User: The target is SsrA-binding protein from Borreliella burgdorferi.

Target sequence: MNTNNLLLENKKAKFNYFIEEKISCGIVLKGTEVKSIKAKKLSFNNSFASIKKEELWLENLHVSKYKEGNIFNHDELRPRKLLIKKRELQRLKKFKEKEGYTLIPISFYLKKSIIKVEVGICKGKKLYDKREILKQKSIKKDLSREIKYK

Starting minibinder: QEEEEEELEELDEEIEEYFLDLYEKLNELSRAILEEMLENGIISEEEFEIYKKIMDIILHEIIQEMMDEAIAANQ

Predicted complex (target, then binder):
């Protein structure tokens, strides 16, 4: 069944971050926003998700005005509530307690005509050091040799 | 002046899109090479995961530097 249709992918996020896990969320939208997003009239900018008072919010997402609203002052960057299972929210809270993790919108897609957002649990690539990764490989080899002695 | 700034922003976005696409293509090639090495027993599954991460970090550094230079050259 063709129930999922990708609308837009956050290529900057995939470039800048390692995505350790993705969580599918619903999103609370105004009717004009639904039309704009289905027309792919949105920009990820430097958007991120935040947890406020046991709710997940998508911040800094730009959704273009839909109609002849060029003269209307719509808040194109308003925070938008994300709909998530309680179990998944608790998982996000645990990851946010760890240093260096950021919640980033990865993609928008349609599931049975309903707009969904993938939110990634991400860690910046600039936080990683090639030398540190290689040192971990060396440490594992030393531990394996030590175990053999036993 | 506003038109000039808008044109520069559009050019910066075109440059960015080009390099993000290049990153994706190079990363796909790197992964394909590592997958072949894994299938042929040249590297282990552990080494495969480590090398994928290292190559991604290297590509990110190189592409970010090239992108920044290209954007700066158009300022």
């Amino acid at each position: 069944m063709n129930t999922n249709n990708l609308l837009l992918e956050n290529k900057k996020a995939k470039f800048n971050y390692f995505i350790e896990e993705k969580i599918s969320c619903g999103i609370v939208l105004k009717g004009t926003e639904v039309k704009s997003i289905k027309a792919k009239k949105l920009s990820f900018n430097n958007s991120f998700a935040s947890i406020k008072k046991e709710e997940l919010w998508l911040e800094n997402l730009h959704v273009s005005k839909y109609k002849e609203g060029n003269i209307f002052n719509h808040d194109e960057l308003r925070p938008r509530k994300l709909l998530i299972k309680k179990r998944e929210l608790q998982r996000l809270k645990k990851f946010k307690e760890k240093e260096g993790y950021t919640l980033i919108p990865i993609s928008f897609y349609l599931k049975k005509s309903i707009i969904k957002v993938e939110v990634g649990i991400c860690k910046g690539k600039k936080l990683y050091d090639k030398r540190e990764i290689l040192k971990q490989k060396s440490i594992k080899k030393d531990l394996s040799r030590e175990i053999k002695y036993k | 002046q506003e038109e000039e700034e808008e044109e520069l922003e559009e050019l910066d976005e075109e440059i960015e899109e080009y390099f993000l696409d290049l990153y994706e293509k190079l990363n796909e090639l790197s992964r394909a090479i590592l997958e072949e090495m894994l299938e042929n027993g040249i590297i282990s599954e552990e080494e495969f995961e480590i090398y994928k991460k290292i190559m991604d970090i290297i590509l990110h550094e190189i592409i970010q530097e090239m992108m920044d230079e290209a954007i700066a050259a158009n300022q």

All structures and binding effects here are computed, and would need experiments to confirm them.

The first candidate is Glu24Phe, in binder helix 1, where the glutamate rests against target Lys11. Suppose this edit were present. Would the design become a poorer binder?

Model: No, it is predicted to be a better one. Phe24 lies against both Lys11 and Lys14 of the target, probably because a flat ring suits the hydrocarbon stems of lysines. The edit enters the working design.

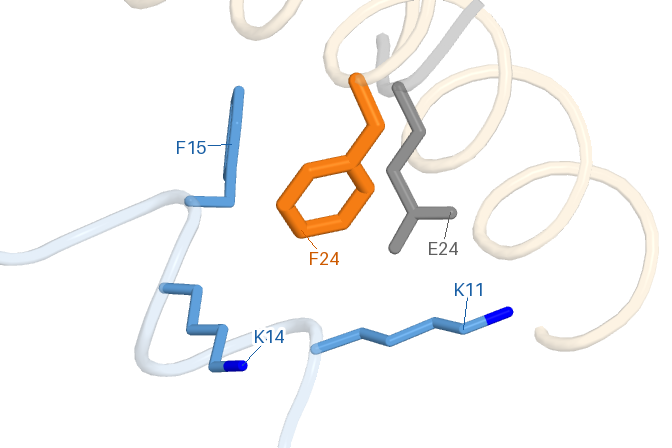
Glu24Phe beside target Lys11, Lys14 and Phe15, with the old side chain gray, the new one orange and target residues blue. Only one of the repeated predictions is pictured each time, with dashes for its possible hydrogen bonds; the text goes by what most predictions agree on, which may be fewer bonds.

User: In binder helix 2, Glu47 only grazes target Glu146. Does Glu47Gln weaken or strengthen binding?

Model: It weakens predicted binding, so Glu47 stays. Gln47 reaches target Lys137, but contacts with target Lys140 and Lys126 disappear elsewhere. Removing a negative charge near so many lysines may be the cost.

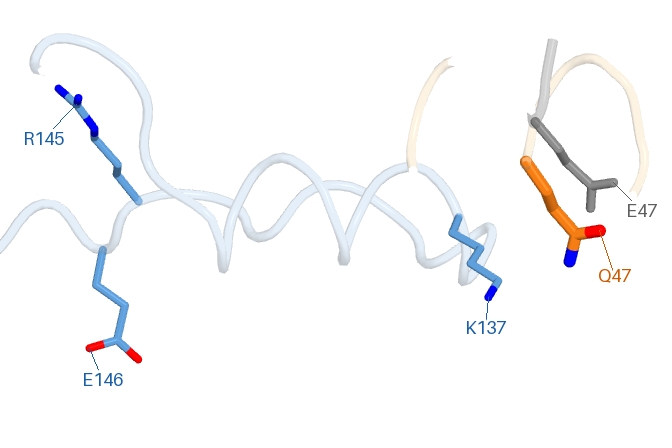
Glu47Gln with target Lys137, Arg145 and Glu146.

User: Would Glu47Asp, shortening that same glutamate, be considered an affinity-maturing change?

Model: No, computed affinity stays flat, and the edit is left out. Aspartate finds no lasting partner and the binder shifts. Together with the glutamine result, this suggests that charge matters more here than any particular contact.

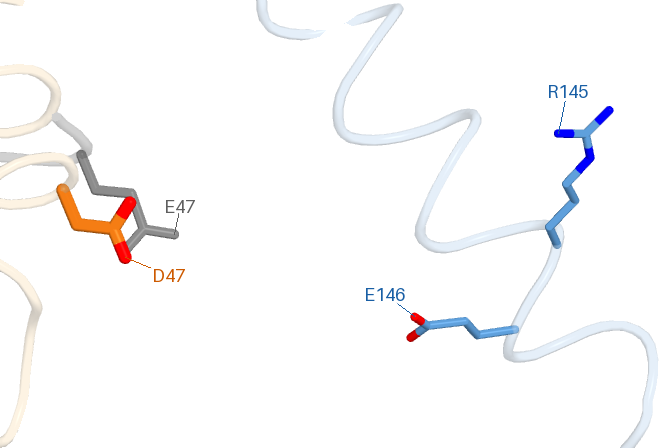
Glu47Asp with target Arg145 and Glu146.

User: Next is Lys53Met + Asp56Ser + His60Asn, in helix 2. Lys53 touches target Phe18 and Tyr128. Asp56 touches target Phe18 and forms a salt bridge with Lys125. His60 meets target Phe15, Lys125 and Lys126 and hydrogen-bonds to Asn16. Does this set render the binder less effective?

Model: Yes, far less effective in the prediction, and it is discarded. No reliable bound arrangement emerges, so there are no new contacts to interpret and no single edit can be blamed.

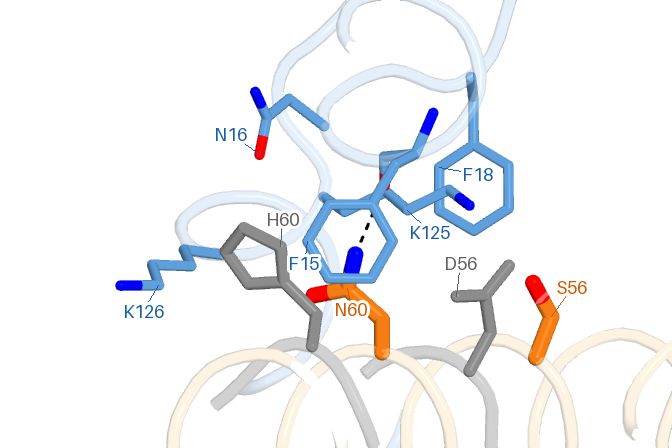
His60Asn and Asp56Ser with target Phe15, Asn16, Phe18 and Lys125.

User: Suppose Leu20Tyr + Ile50Ala + Lys53Met were present. Leu20, in helix 1, touches target Phe15, Ile50 touches target Lys137, and Lys53 lies on target Phe18 and Tyr128. Would this be a poorer binder?

Model: No, a better one by prediction, and all three edits join the working design. Tyr20 spans target Lys11, Lys12 and Phe15, Ala50 still meets Lys137, and Met53 adds target Ile133 to the two rings. Methionine plausibly suits that nonpolar patch better than a charged lysine, while tyrosine covers more surface than leucine, but the credit cannot be divided.

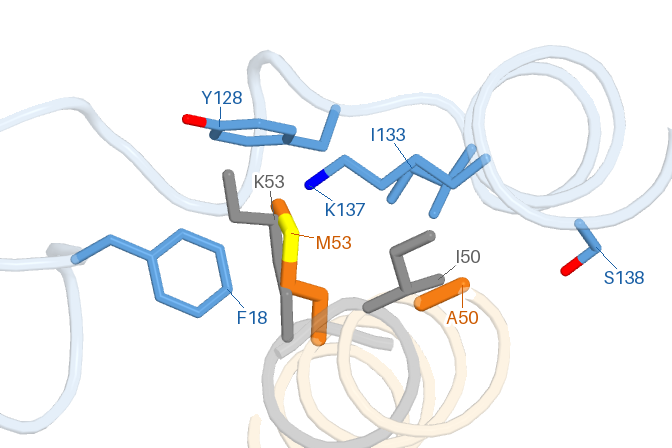
Lys53Met and Ile50Ala with target Phe18, Tyr128, Ile133 and Lys137.

User: Binder Tyr23 and Gln64 both touch target Phe15, Tyr23 also hydrogen-bonds to target Lys125, and binder Tyr51 brushes target Leu134. Does Tyr23Phe + Tyr51Leu + Gln64Met weaken or strengthen binding?

Model: Neither; modelled binding is steady, and the set is not adopted. Phe23 and Met64 stay on target Phe15, the hydrogen bond goes, and Leu51 has no consistent contact. The edits could each be neutral or could offset one another.

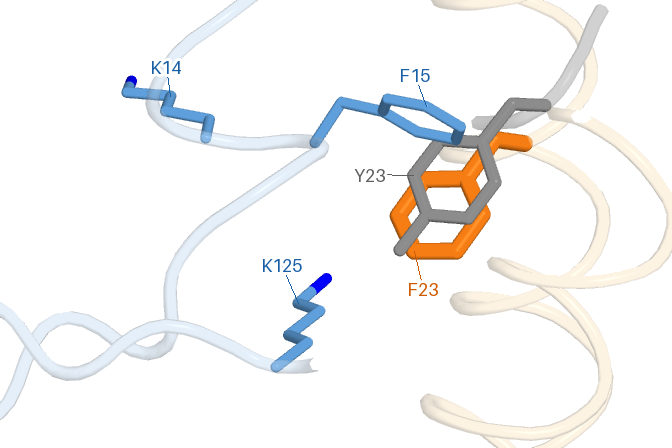
Tyr23Phe with target Lys14, Phe15 and Lys125.

User: Binder Asn27 has no regular partner, Glu46 pairs with target Lys141, and Ile54 sits against target Lys130, Ile133 and Leu134. Would Asn27Glu + Glu46Asp + Ile54Leu mature affinity?

Model: No, expected affinity stays flat, so the working design stands. Glu27 remains unengaged, Asp46 skims target Lys137, and Leu54 keeps only target Lys130. Binder Asp56 also loses its salt bridge to target Lys125. The contacts do not explain why these losses are tolerated.

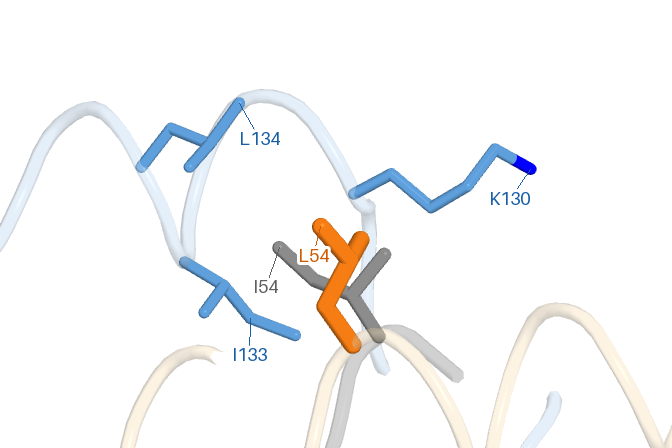
Ile54Leu with target Lys130, Ile133 and Leu134.

User: Does His60Asn alone render the binder less effective? It replaces the ring that meets target Phe15, Asn16, Lys125 and Lys126.

Model: No; it is predicted to be about equally effective, and His60 stays. Asn60 still touches target Phe15 and Lys125 and hydrogen-bonds to the backbone of Phe15, which may compensate for the lost bond to Asn16. Since Lys53Met is also present, suspicion for the earlier triple's large loss falls on Asp56Ser, though that edit is not isolated.

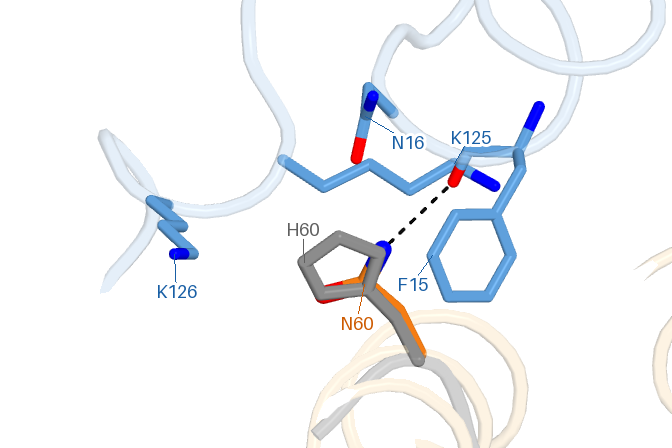
His60Asn with target Phe15, Asn16, Lys125 and Lys126.

User: Binder Ile57, in helix 2, nestles against target Phe18, Tyr128 and Lys130. Suppose Ile57Tyr were present. Would the binder be poorer?

Model: Yes, it is computed to be much poorer, and the edit is dropped. Tyr57 lies on target Asp129 instead, the binder moves, and its Met53 and Ile54 both lose target Ile133. The ring is probably too large for the space that isoleucine fills.

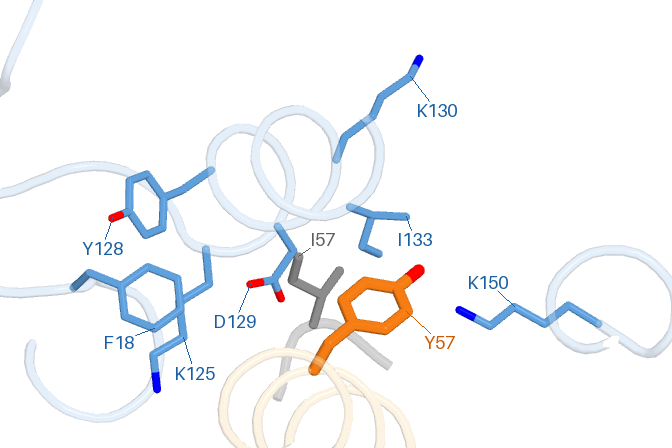
Ile57Tyr with target Phe18, Tyr128, Asp129, Lys130 and Ile133.

User: Does Ile54Met weaken or strengthen binding? The isoleucine contacts target Lys130, Ile133 and Leu134.

Model: It weakens modelled binding, so Ile54 remains. Met54 holds only target Ile133, which binder Met53 gives up. Leucine also loses contacts here yet is tolerated within its set, so a branched side chain may support this patch better than a long, flexible one.

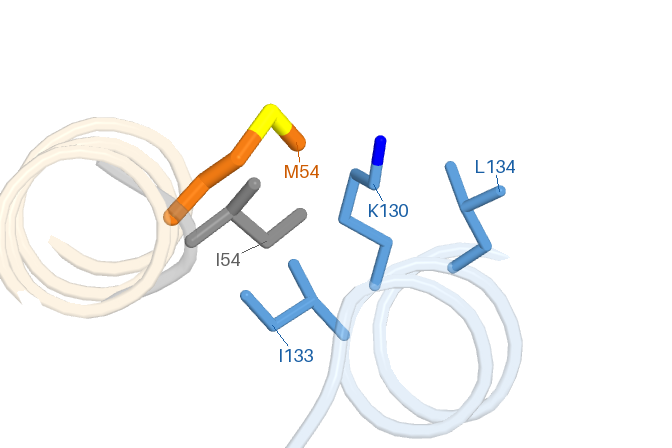
Ile54Met with target Lys130, Ile133 and Leu134.

User: Would Phe24Tyr + Met53Tyr + Ile54Gln count as affinity-maturing? Phe24 covers target Lys11 and Lys14, Met53 covers target Phe18, Tyr128 and Ile133, and Ile54 covers target Lys130, Ile133 and Leu134.

Model: No, it sharply erodes predicted affinity and is rejected. The binder cannot be placed on the target with confidence. Crowding at position 53 and a polar amide at 54 could both disturb the nonpolar patch, but their effects cannot be separated.

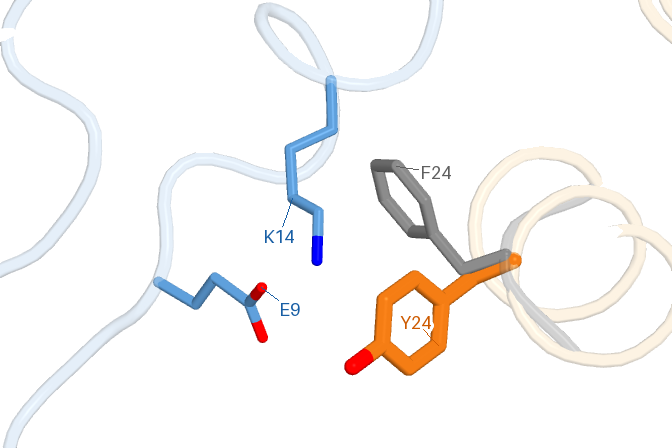
Phe24Tyr with target Glu9 and Lys14, the old binder overlaid on the new pose.

User: Binder Glu46 pairs with target Lys141, Asp56 pairs with target Lys125 and touches Phe18, and Met67 rests on target Phe15. Does Glu46Gly + Asp56Glu + Met67Phe make the binder less effective?

Model: Yes, less effective according to the prediction, and none of it is kept. Both salt bridges go: Gly46 only brushes target Lys140, and Glu56 retains just Phe18. Phe67 makes no stable contact. Any of these losses could contribute, as could glycine's tendency to loosen a helix.

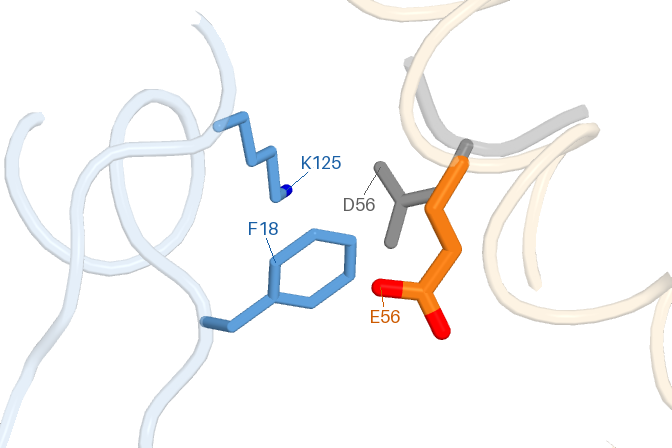
Asp56Glu with target Phe18 and Lys125.

User: Suppose Tyr20Glu + His60Val + Glu61Asp were present. Tyr20 spans target Lys11, Lys12 and Phe15, His60 meets target Phe15, Asn16, Lys125 and Lys126, and Glu61 pairs with target Lys130. Would binding be poorer?

Model: Yes, it is expected to be far poorer, so the working design is unchanged. Asp61 preserves the salt bridge, but Glu20 loses target Lys11, as does binder Glu17, and Val60 reaches only Phe15. Reduced coverage at positions 20 and 60 is a plausible cause, though neither edit appears alone.

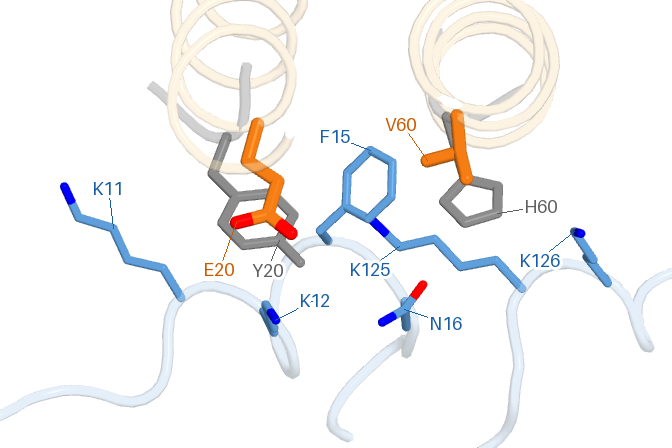
His60Val and Tyr20Glu with target Lys11, Lys12, Phe15, Asn16, Lys125 and Lys126.

User: Does Ile57Phe, at the position touching target Phe18, Tyr128 and Lys130, weaken or strengthen binding?

Model: It greatly weakens computed binding, and Ile57 stays. The binder is displaced, with Phe57 against target Leu127, Lys130, Leu143 and Ile147, while binder Met53 loses target Tyr128. Both aromatic replacements move the binder, which points to ring bulk more than to tyrosine's hydroxyl.

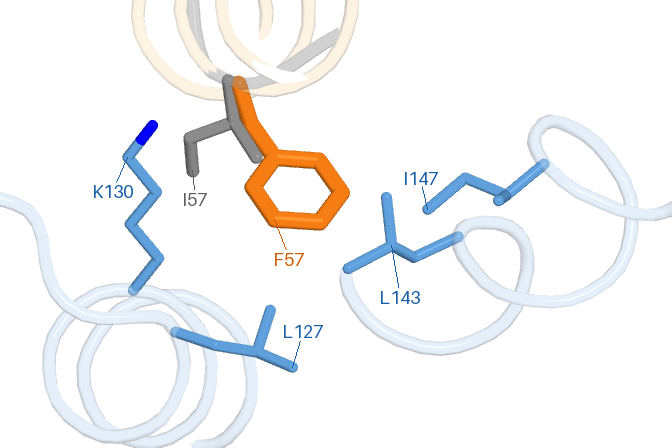
Ile57Phe with target Leu127, Lys130, Leu143 and Ile147, the old binder overlaid on the new pose.

User: Phe24Glu takes the ring off target Lys11 and Lys14 and restores the starting residue. Would it be an affinity-maturing change?

Model: No, predicted affinity stays level, and Phe24 is retained. Glu24 loses both contacts and sits near the like-charged target Glu9, while helix 2 gains contacts with target Lys137 and Lys140. The ring seems to matter less than before, perhaps because binder Tyr20 now also covers target Lys11.

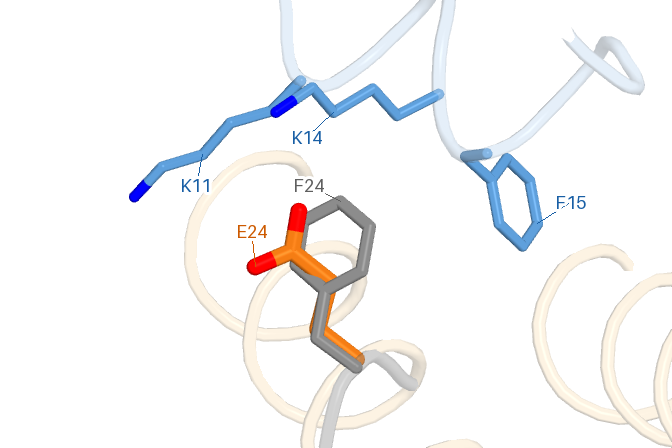
Phe24Glu with target Lys11, Lys14 and Phe15.

User: Binder Tyr23 leans on target Phe15 and hydrogen-bonds to Lys125. Does Tyr23Phe by itself render the binder less effective?

Model: No, it is modelled as more effective, and the edit joins the working design. Phe23 keeps target Phe15 and gives up the hydrogen bond, so the contacts alone do not explain the gain. Stripping water from the hydroxyl may cost more than the bond repays. The result also suggests that Tyr51Leu + Gln64Met masks this benefit in the earlier set.

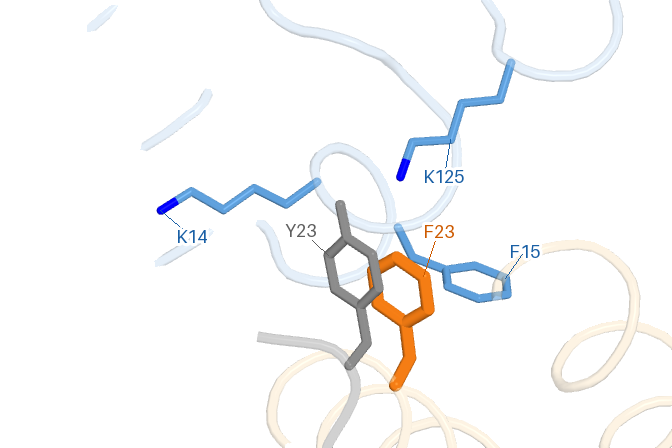
Tyr23Phe with target Lys14, Phe15 and Lys125.

User: Suppose His60Phe were present, replacing the histidine that bonds to target Asn16 and touches Phe15, Lys125 and Lys126. Would this be a poorer binder?

Model: No, it is predicted to be about as good as before, and His60 stays. Phe60 touches the same target residues without the hydrogen bond. Extra nonpolar contact may make up for it, much as a different hydrogen bond seems to with asparagine.

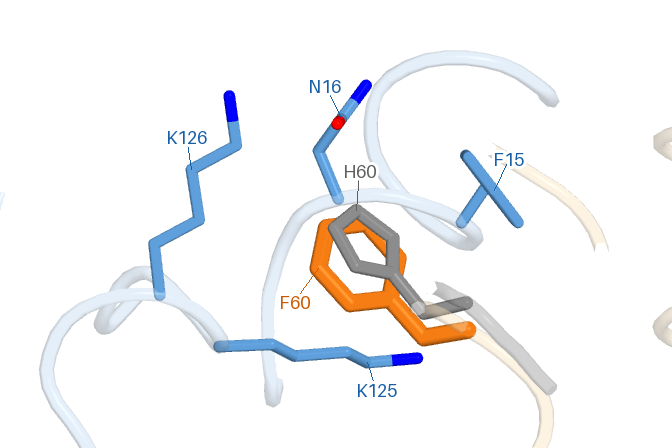
His60Phe with target Phe15, Asn16, Lys125 and Lys126.

User: Binder Glu46 lies against target Lys141 in a salt bridge. Does Glu46Asp weaken or strengthen binding?

Model: Neither; computed binding holds steady, and the edit is not carried forward. Asp46 moves to target Lys140 while binder Glu47 takes over the salt bridge to Lys141. Neighbouring acids appear able to cover for each other at this edge.

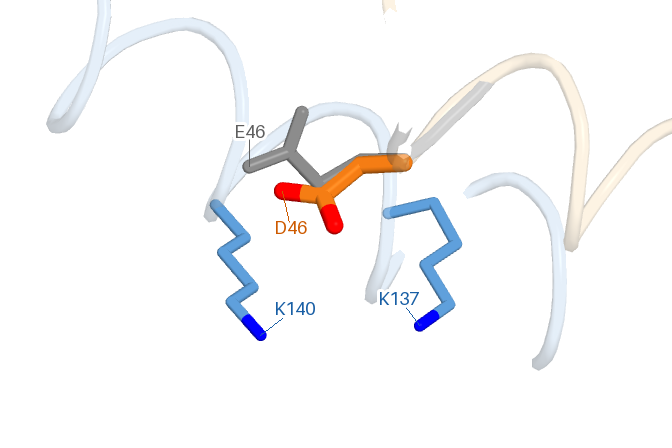
Glu46Asp with target Lys137 and Lys140, the old binder overlaid on the new pose.

User: Which design comes out best overall?

Model: The working design, carrying Leu20Tyr + Tyr23Phe + Glu24Phe + Ile50Ala + Lys53Met. It is predicted to bind far better than the start, with moderate confidence in the modelled interface.

Final sequence: QEEEEEELEELDEEIEEYFYDLFFKLNELSRAILEEMLENGIISEEEFEAYKMIMDIILHEIIQEMMDEAIAANQ

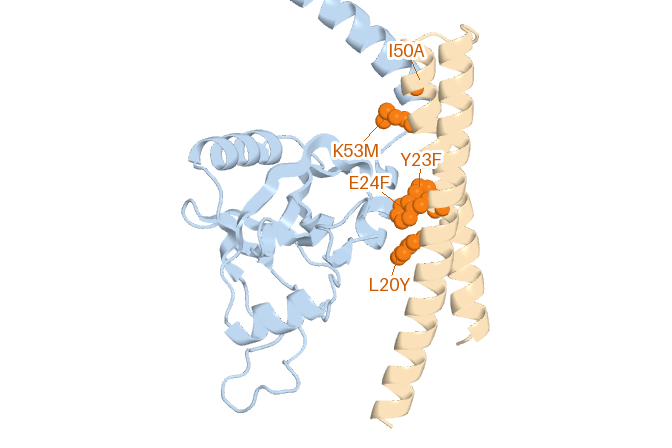
The whole final complex, with the target pale blue, the binder pale orange and side chains that differ from the start as orange spheres.

User: What does this target want from a binder?

Model: The predictions favor nonpolar, non-aromatic side chains in the middle of helix 2: binder Met53, Ile54 and Ile57 against target Phe18, Tyr128, Lys130, Ile133 and Leu134. On helix 1 they favor rings, with binder Tyr20 and Phe23 on target Phe15 and a more dispensable Phe24 along target Lys11 and Lys14. Binder position 60 accepts histidine, asparagine or phenylalanine, all of which reach both Phe15 and Lys125 of the target.

Around this core, the predictions favor acids facing the target's lysines: binder Asp56 by Lys125, Glu61 by Lys130, and either acid at binder positions 46 and 47. They argue most strongly against aromatic rings at 57, and also against methionine at 54 and glutamine at 47. Replacing binder Asp56, or introducing Glu20, Tyr53, Gln54 or Val60, also looks risky, although that evidence comes only from combined edits.